# Helical minibinder design against a Flavobacteriaceae DUF3347 domain-containing protein

Target sequence: MKYKFFIPVFFVMLAFTACKNDTKNNTPETVEVDSADDITQNATKERSAKKEKVSFNDSKMEMVYRHYINLKDALVSTNTENASVAASELITAFNNAEAADTALKAAQNIVAANDIEEQRAAFVVVTTETENLLKDNVVSGTIYKQYCPMAFNNTGASWLSGSSDIMNPYFGDKMLRCGRIEAKIE

Starting binder: ENEIAKILKRIVKILQMRLNIVSKARRKTDSKDDKKALKEEKQILNSIIQIVLAMLRAVRRAQKQ

The site lay on a largely helical face of the target. From the binder's first helix, K9 hydrogen-bonded to target N114, Q16 to target Q108 and N109, and S23 to target D101. The second helix ran from K42, paired with target D101, through a nonpolar stretch of I49, L53 and L56, to R60 beside target residues 111–114.

All structures and binding effects described here were computed, and none was measured in an experiment. Each round mutated the best design so far, called the reference, and was compared with it. Mutations always refer to the binder.

## 1. S23N and Q50N

The S23N/Q50N variant was predicted to bind the target worse. N23 kept serine's hydrogen bond to target D101 and added some packing. Q50 had rested against target I91, whereas N50, one methylene shorter, only grazed target I91, N95 and Q108. Lost reach may explain the decline, although the mutations were not tested separately. The starting design remained the reference.

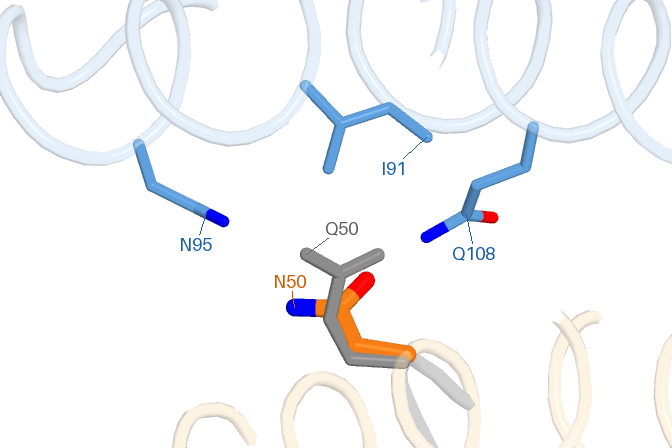
Q50N near target I91, N95 and Q108, with the old side chain in gray, the new one in orange and target residues in blue. Only one of the repeated predictions is pictured each time, with dashes for its possible hydrogen bonds; only those that persist from model to model count as bonds in the text.

## 2. Q16D and Q50V

Q16D with Q50V was strongly affinity-reducing in the prediction. D16 formed a salt bridge with target K105 but lacked glutamine's hydrogen bonds to target Q108 and N109. V50 still met target I91. The binder shifted, gaining salt bridges from R27 to target D101 and from K39 to target E98, while N46, L53 and R57 lost contacts with target Q108, A112 and V111, respectively. The new charge pairs apparently could not compensate, and both mutations were dropped.

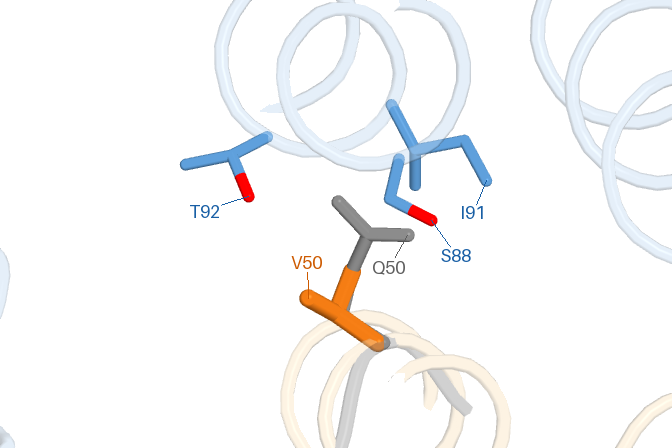
Q50V beside target S88, I91 and T92.

## 3. Q16R and N46D

With Q16R and N46D, the target was expected to be held far more weakly. No reliable binding arrangement emerged. Both original amides had hydrogen-bonded to target Q108. Arginine would bring positive charge near target K105, and aspartate cannot donate a hydrogen bond as asparagine can, so either could have disrupted this polar cluster. The reference stood.

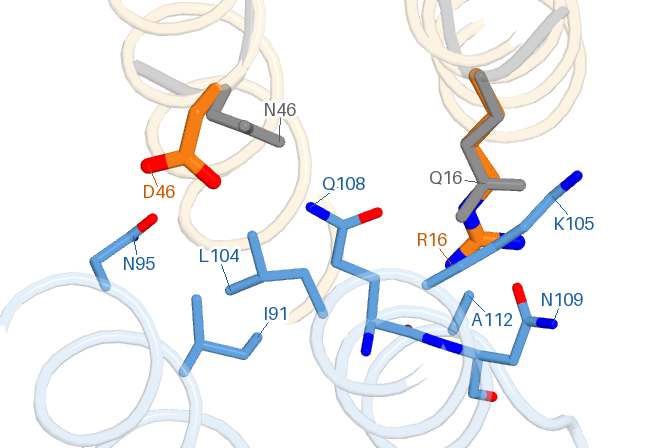
Q16R and N46D overlaid on the reference pose, near target K105, Q108 and N109.

## 4. L19V and I48Q

The L19V/I48Q variant was predicted to bind better. Neither original residue had made lasting contact with the target. V19 now brushed target D101, and Q48 lay against target V12 in the hydrophobic N-terminal segment. The binder also moved, so that K39 formed a salt bridge with target E98 and K42 added packing against target D101. This repositioning may have mattered more than the new side chains' own contacts. The variant became the reference.

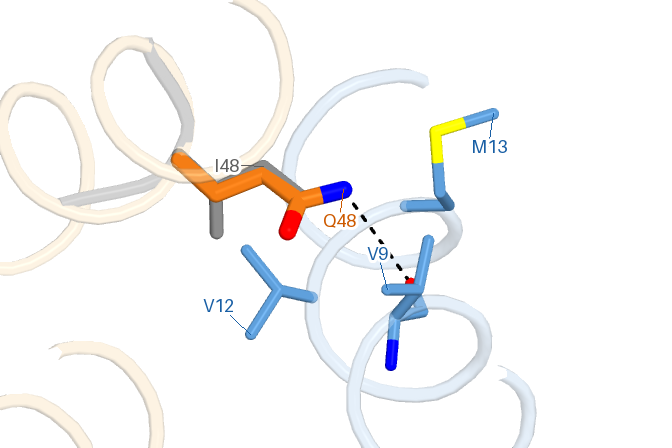
I48Q beside target V9, V12 and M13.

## 5. D34V and K42R

The prediction marked D34V with K42R as affinity-reducing. Position 34 stayed clear of the target, and R42 reproduced lysine's packing and salt bridge with target D101. The binder moved somewhat, but the contacts did not explain the decline. Neither mutation was kept.

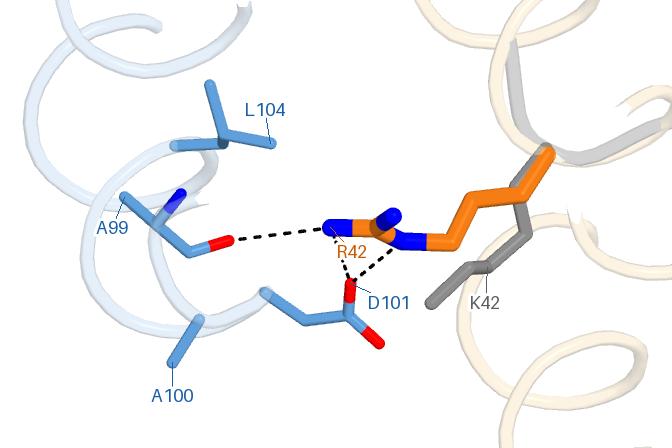
K42R beside target A99, A100, D101 and L104.

## 6. L53K and R60Y

Adopting L53K and R60Y was predicted to loosen the hold on the target greatly. The complex could not be modelled with confidence. L53 had nestled against target Q108, V111 and A112, a largely nonpolar surface poorly suited to a charge. R60 had hydrogen-bonded to target N114 and the backbone of target V111, A112 and A113, a network that tyrosine's lone hydroxyl was unlikely to replace. Both were rejected.

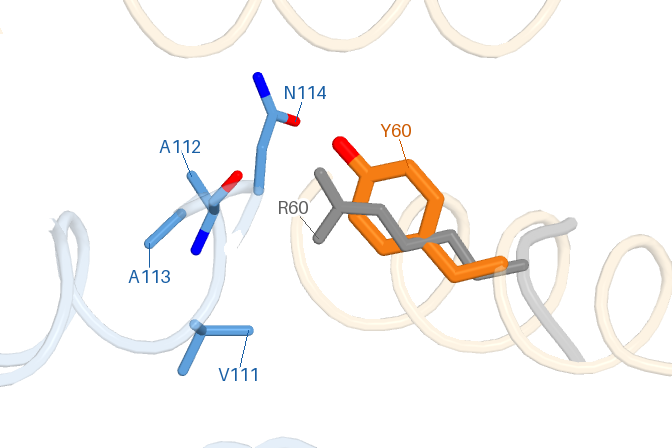
R60Y overlaid on the reference pose, near target V111, A112, A113 and N114.

## 7. Q16I and L53E

The Q16I/L53E variant was predicted to bind far worse. It had no dependable placement on the target. Isoleucine could not supply the hydrogen bonds from Q16 to target Q108 and N109, while glutamate put a charge where leucine had met target V111 and A112. Both signs of charge had now fared badly at position 53, suggesting a need for a nonpolar side chain, though each came with another mutation. The reference was unchanged.

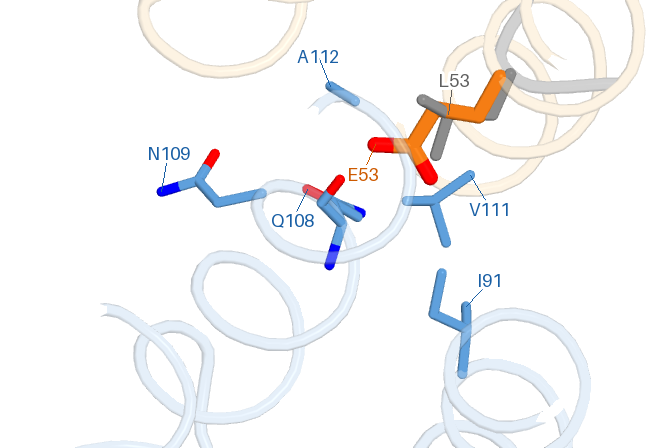
L53E overlaid on the reference pose, near target Q108, V111 and A112.

## 8. L38A, K42F and L56I

L38A, K42F and L56I together were computed to be strongly affinity-reducing. The bound arrangement was left uncertain. L38 had made no regular target contact, but phenylalanine removed the charge that paired K42 with target D101. Isoleucine, branched close to the backbone, may also have fitted target A112 less well than L56 did. None was carried forward.

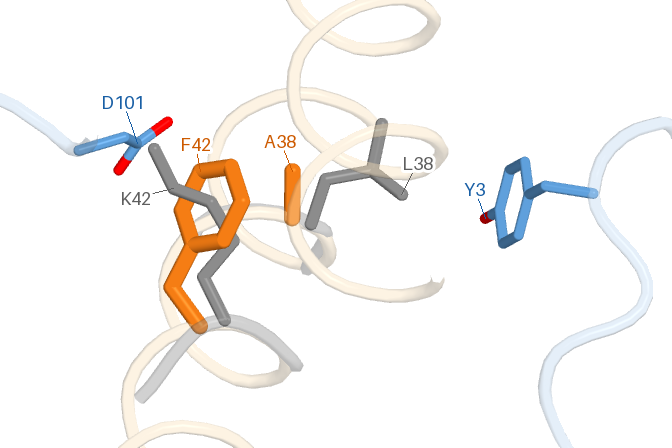
K42F and L38A overlaid on the reference pose, with target Y3 and D101.

## 9. A25Q, E41L and L56A

With A25Q, E41L and L56A, the predicted grip on the target was weaker. Position 25 stayed out of contact. L41 lost glutamate's packing against target F5, and A56 was apparently too short to reach target A112. As the binder shifted, K9 traded its hydrogen bond to target N114 for a salt bridge with target E118, and the links from K39 to target E98 and Q50 to target T92 disappeared. The set was discarded.

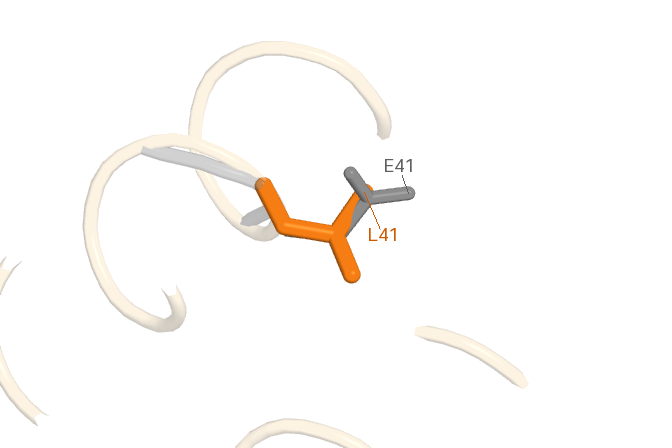
E41L, with no target residue close enough to be drawn.

## 10. R18D, V19R and Q48W

The R18D/V19R/Q48W variant bound far worse in the prediction. R18 had hydrogen-bonded to the backbone of target K4, whereas D18 only skimmed target I7. R19 gained a hydrogen bond to target Q108, but W48 lost the contact with target V12. The binder moved, giving up Q16's packing on target K105, K42's packing on target D101 and K39's salt bridge with target E98. These losses probably outweighed the new bond, and the reference stood.

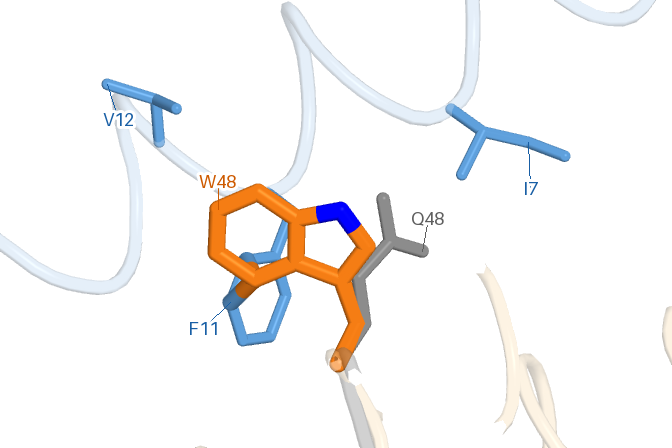
Q48W near target I7, F11 and V12.

## 11. K42Q and K64Y

K42Q with K64Y was predicted to reduce affinity sharply. The mutations removed the salt bridges from K42 to target D101 and from K64 to target E81. The binder adopted a different pose, with Q42 against target S88 and Y64 out of contact. These widely spaced charge pairs may have helped align the second helix. Both lysines were retained.

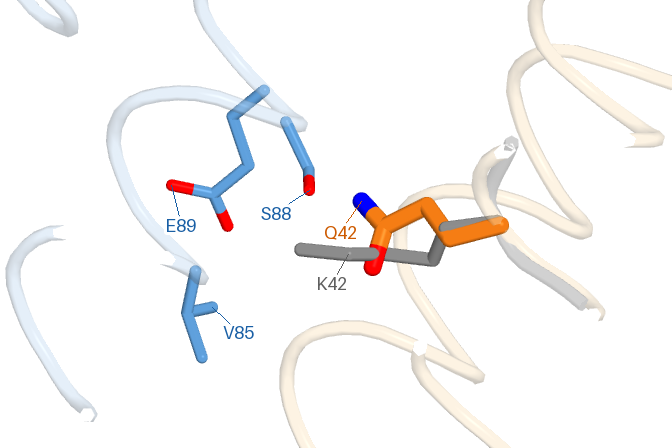
K42Q beside target V85, S88 and E89.

## 12. R18D, K42H and I49Q

Had R18D, K42H and I49Q been adopted, the expected hold would have been much weaker. No trustworthy complex was obtained. Aspartate could not donate R18's hydrogen bond to the backbone of target K4. Histidine, shorter and mostly uncharged, was a poor substitute for lysine at target D101, and glutamine made the surface that I49 presented to target Q108 polar. Their separate effects were unknown, and all were dropped.

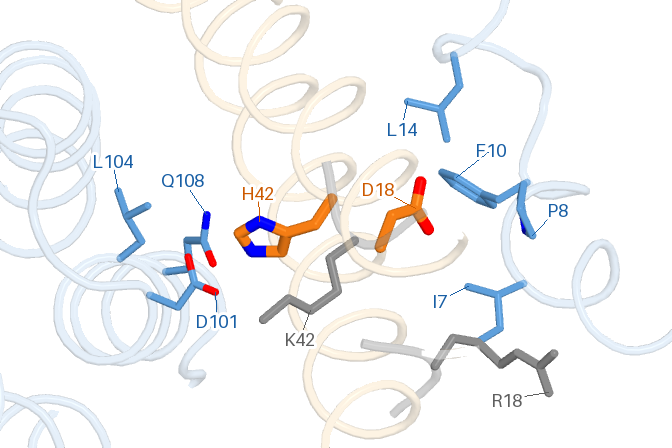
K42H and R18D with nearby target residues, including I7, P8, D101 and L104.

## 13. K28A, R57M and K64R

The K28A/R57M/K64R variant was predicted to bind the target better. In the reference, R57 had touched only target V111. M57 spread across target S84, V85, S88 and V111, where a flexible, uncharged side chain could cover the valines without burying a charge. R64 preserved the salt bridge with target E81, and A28 made slight contact with target Y3 where lysine had made none, as the binder resettled. Methionine offered the clearest explanation, but was not tested alone. All three entered the new reference.

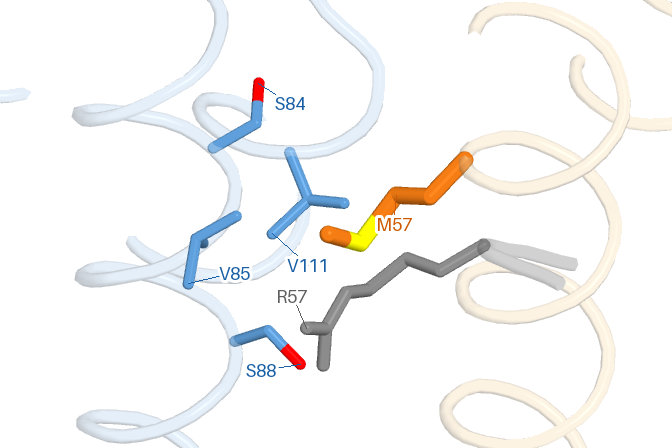
R57M against target S84, V85, S88 and V111.

## 14. Q16H, K39N and I44W

Q16H, K39N and I44W were strongly affinity-reducing in the model. The binder could not be placed reliably. The histidine ring may not have matched glutamine's fit against target K105, Q108 and N109. N39 lacked the charge to pair with target E98, and W44 added bulk at a position that had not engaged the target. The reference was kept.

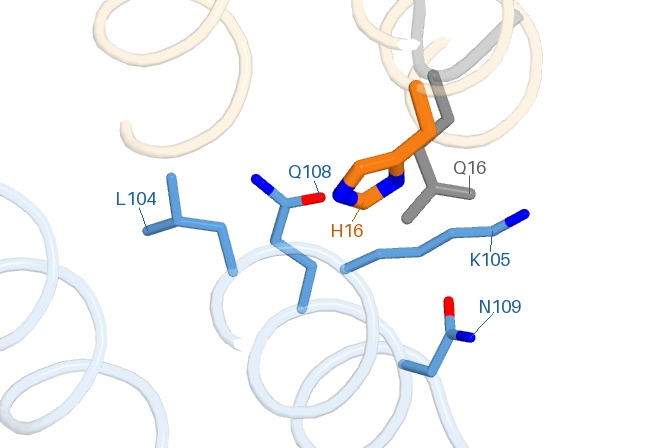
Q16H overlaid on the reference pose, near target L104, K105, Q108 and N109.

## 15. S23V, A25K and L38F

With S23V, A25K and L38F, the target was expected to be held about equally tightly. V23 gave up serine's hydrogen bond to target D101 and retained only a glancing contact. A25 and L38 had both leaned on target Y3, but neither replacement did so after the binder shifted. These contacts therefore appeared dispensable in this combination. With no clear gain, the reference stayed.

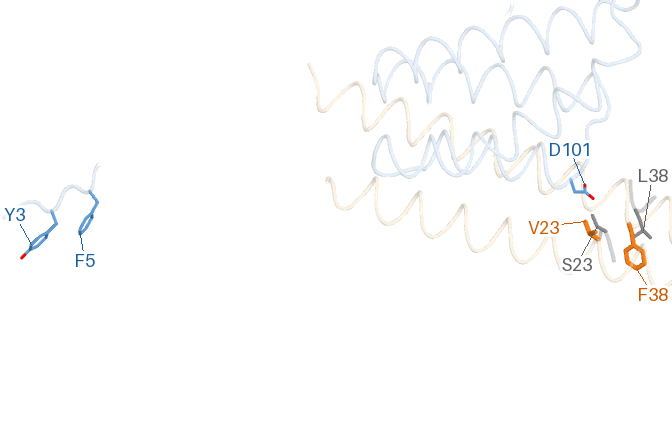
L38F and S23V with target Y3, F5 and D101.

## 16. E1Q, N46A and R60N

The E1Q/N46A/R60N variant was predicted to bind much worse. Its position on the target was unresolved. E1 had only brushed target N114, so the other mutations were likelier causes. Alanine removed N46's hydrogen bond to target Q108, and asparagine probably lacked the reach for R60's network with target residues 111–114. None was adopted.

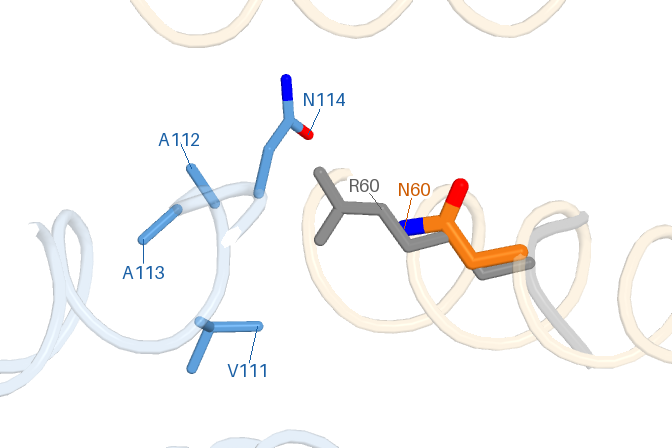
R60N overlaid on the reference pose, near target V111, A112, A113 and N114.

## 17. A25M, T29W and Q50W

The computed effect of A25M, T29W and Q50W was a large loss of affinity. Modelling gave no convincing complex. All three added bulk: at A25 beside target Y3, at the non-contacting loop residue T29, and at Q50, which had hydrogen-bonded to target T92. Tryptophan may have crowded that helix face. Together with the asparagine and valine variants, this suggested that glutamine's length and slim polar tip suited position 50, so the reference stood.

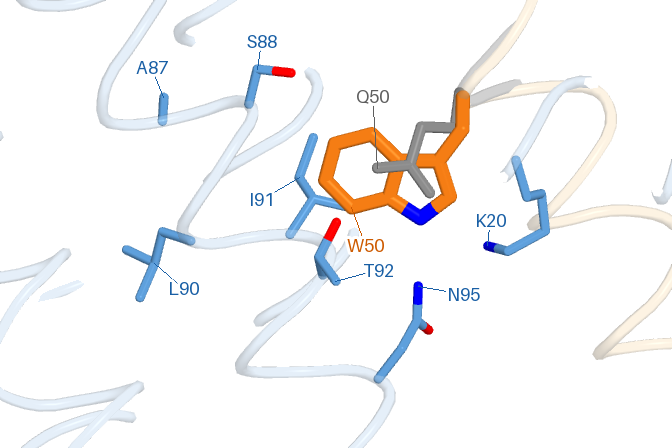
Q50W overlaid on the reference pose, near target S88, I91, T92 and N95.

## 18. L38Q and E41P

L38Q and E41P were predicted to weaken the hold on the target. The binder shifted, and both position 38 and A25 lost contact with target Y3, while position 41 remained out of contact. Since losing the Y3 contacts had been tolerated in round 15, helix distortion by proline was a plausible cause, though it was not isolated. Both were rejected.

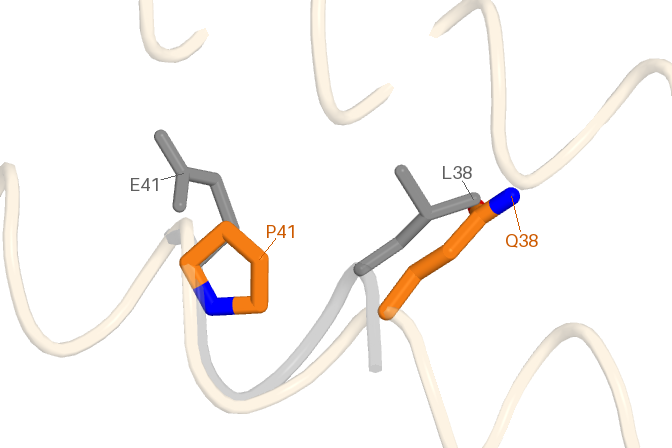
E41P and L38Q, with no target residue close enough to be drawn.

## Best design and what the target favors

The best design came from round 13 and carried L19V, K28A, I48Q, R57M and K64R. It was predicted to bind far better than the starting binder, and its interface was modelled with confidence.

Final binder: ENEIAKILKRIVKILQMRVNIVSKARRATDSKDDKKALKEEKQILNSQIQIVLAMLMAVRRAQRQ

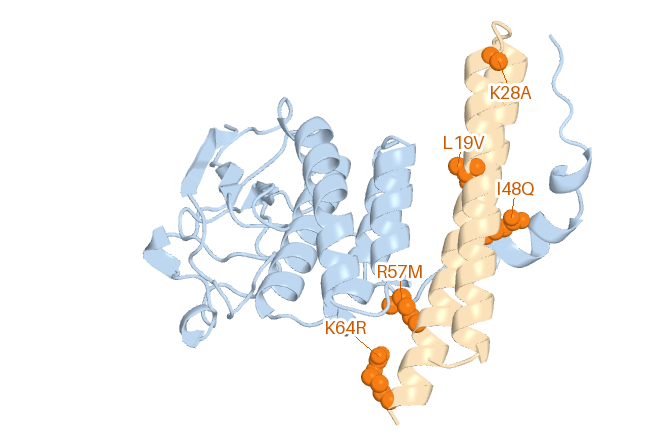
The whole final complex, with the target in pale blue, the binder in pale orange and side chains that differ from the start as orange spheres.

Every round combined mutations, so preferences at single positions remained inferences. The predictions favored a nonpolar strip on the binder's second helix: I49 against target Q108, L53 and L56 around target V111 and A112, and M57 across target S84, V85, S88 and V111.

Around that strip, they favored neutral amides, with Q16 and N46 bonding to target Q108 and Q50 to target T92. Long, positively charged side chains suited the edges: K39 at target E98, K42 at target D101, arginine or lysine at position 64 for target E81, and K9 and R60 at target N114, with R60 also holding the adjacent backbone. The S23 hydrogen bond and the contacts with target Y3 appeared more negotiable.

The predictions disfavored replacing Q16, N46 or R60, exchanging K42 even for arginine, placing a charge at position 53, shortening L56 or Q50, adding a bulky ring at position 50, and putting proline inside the second helix.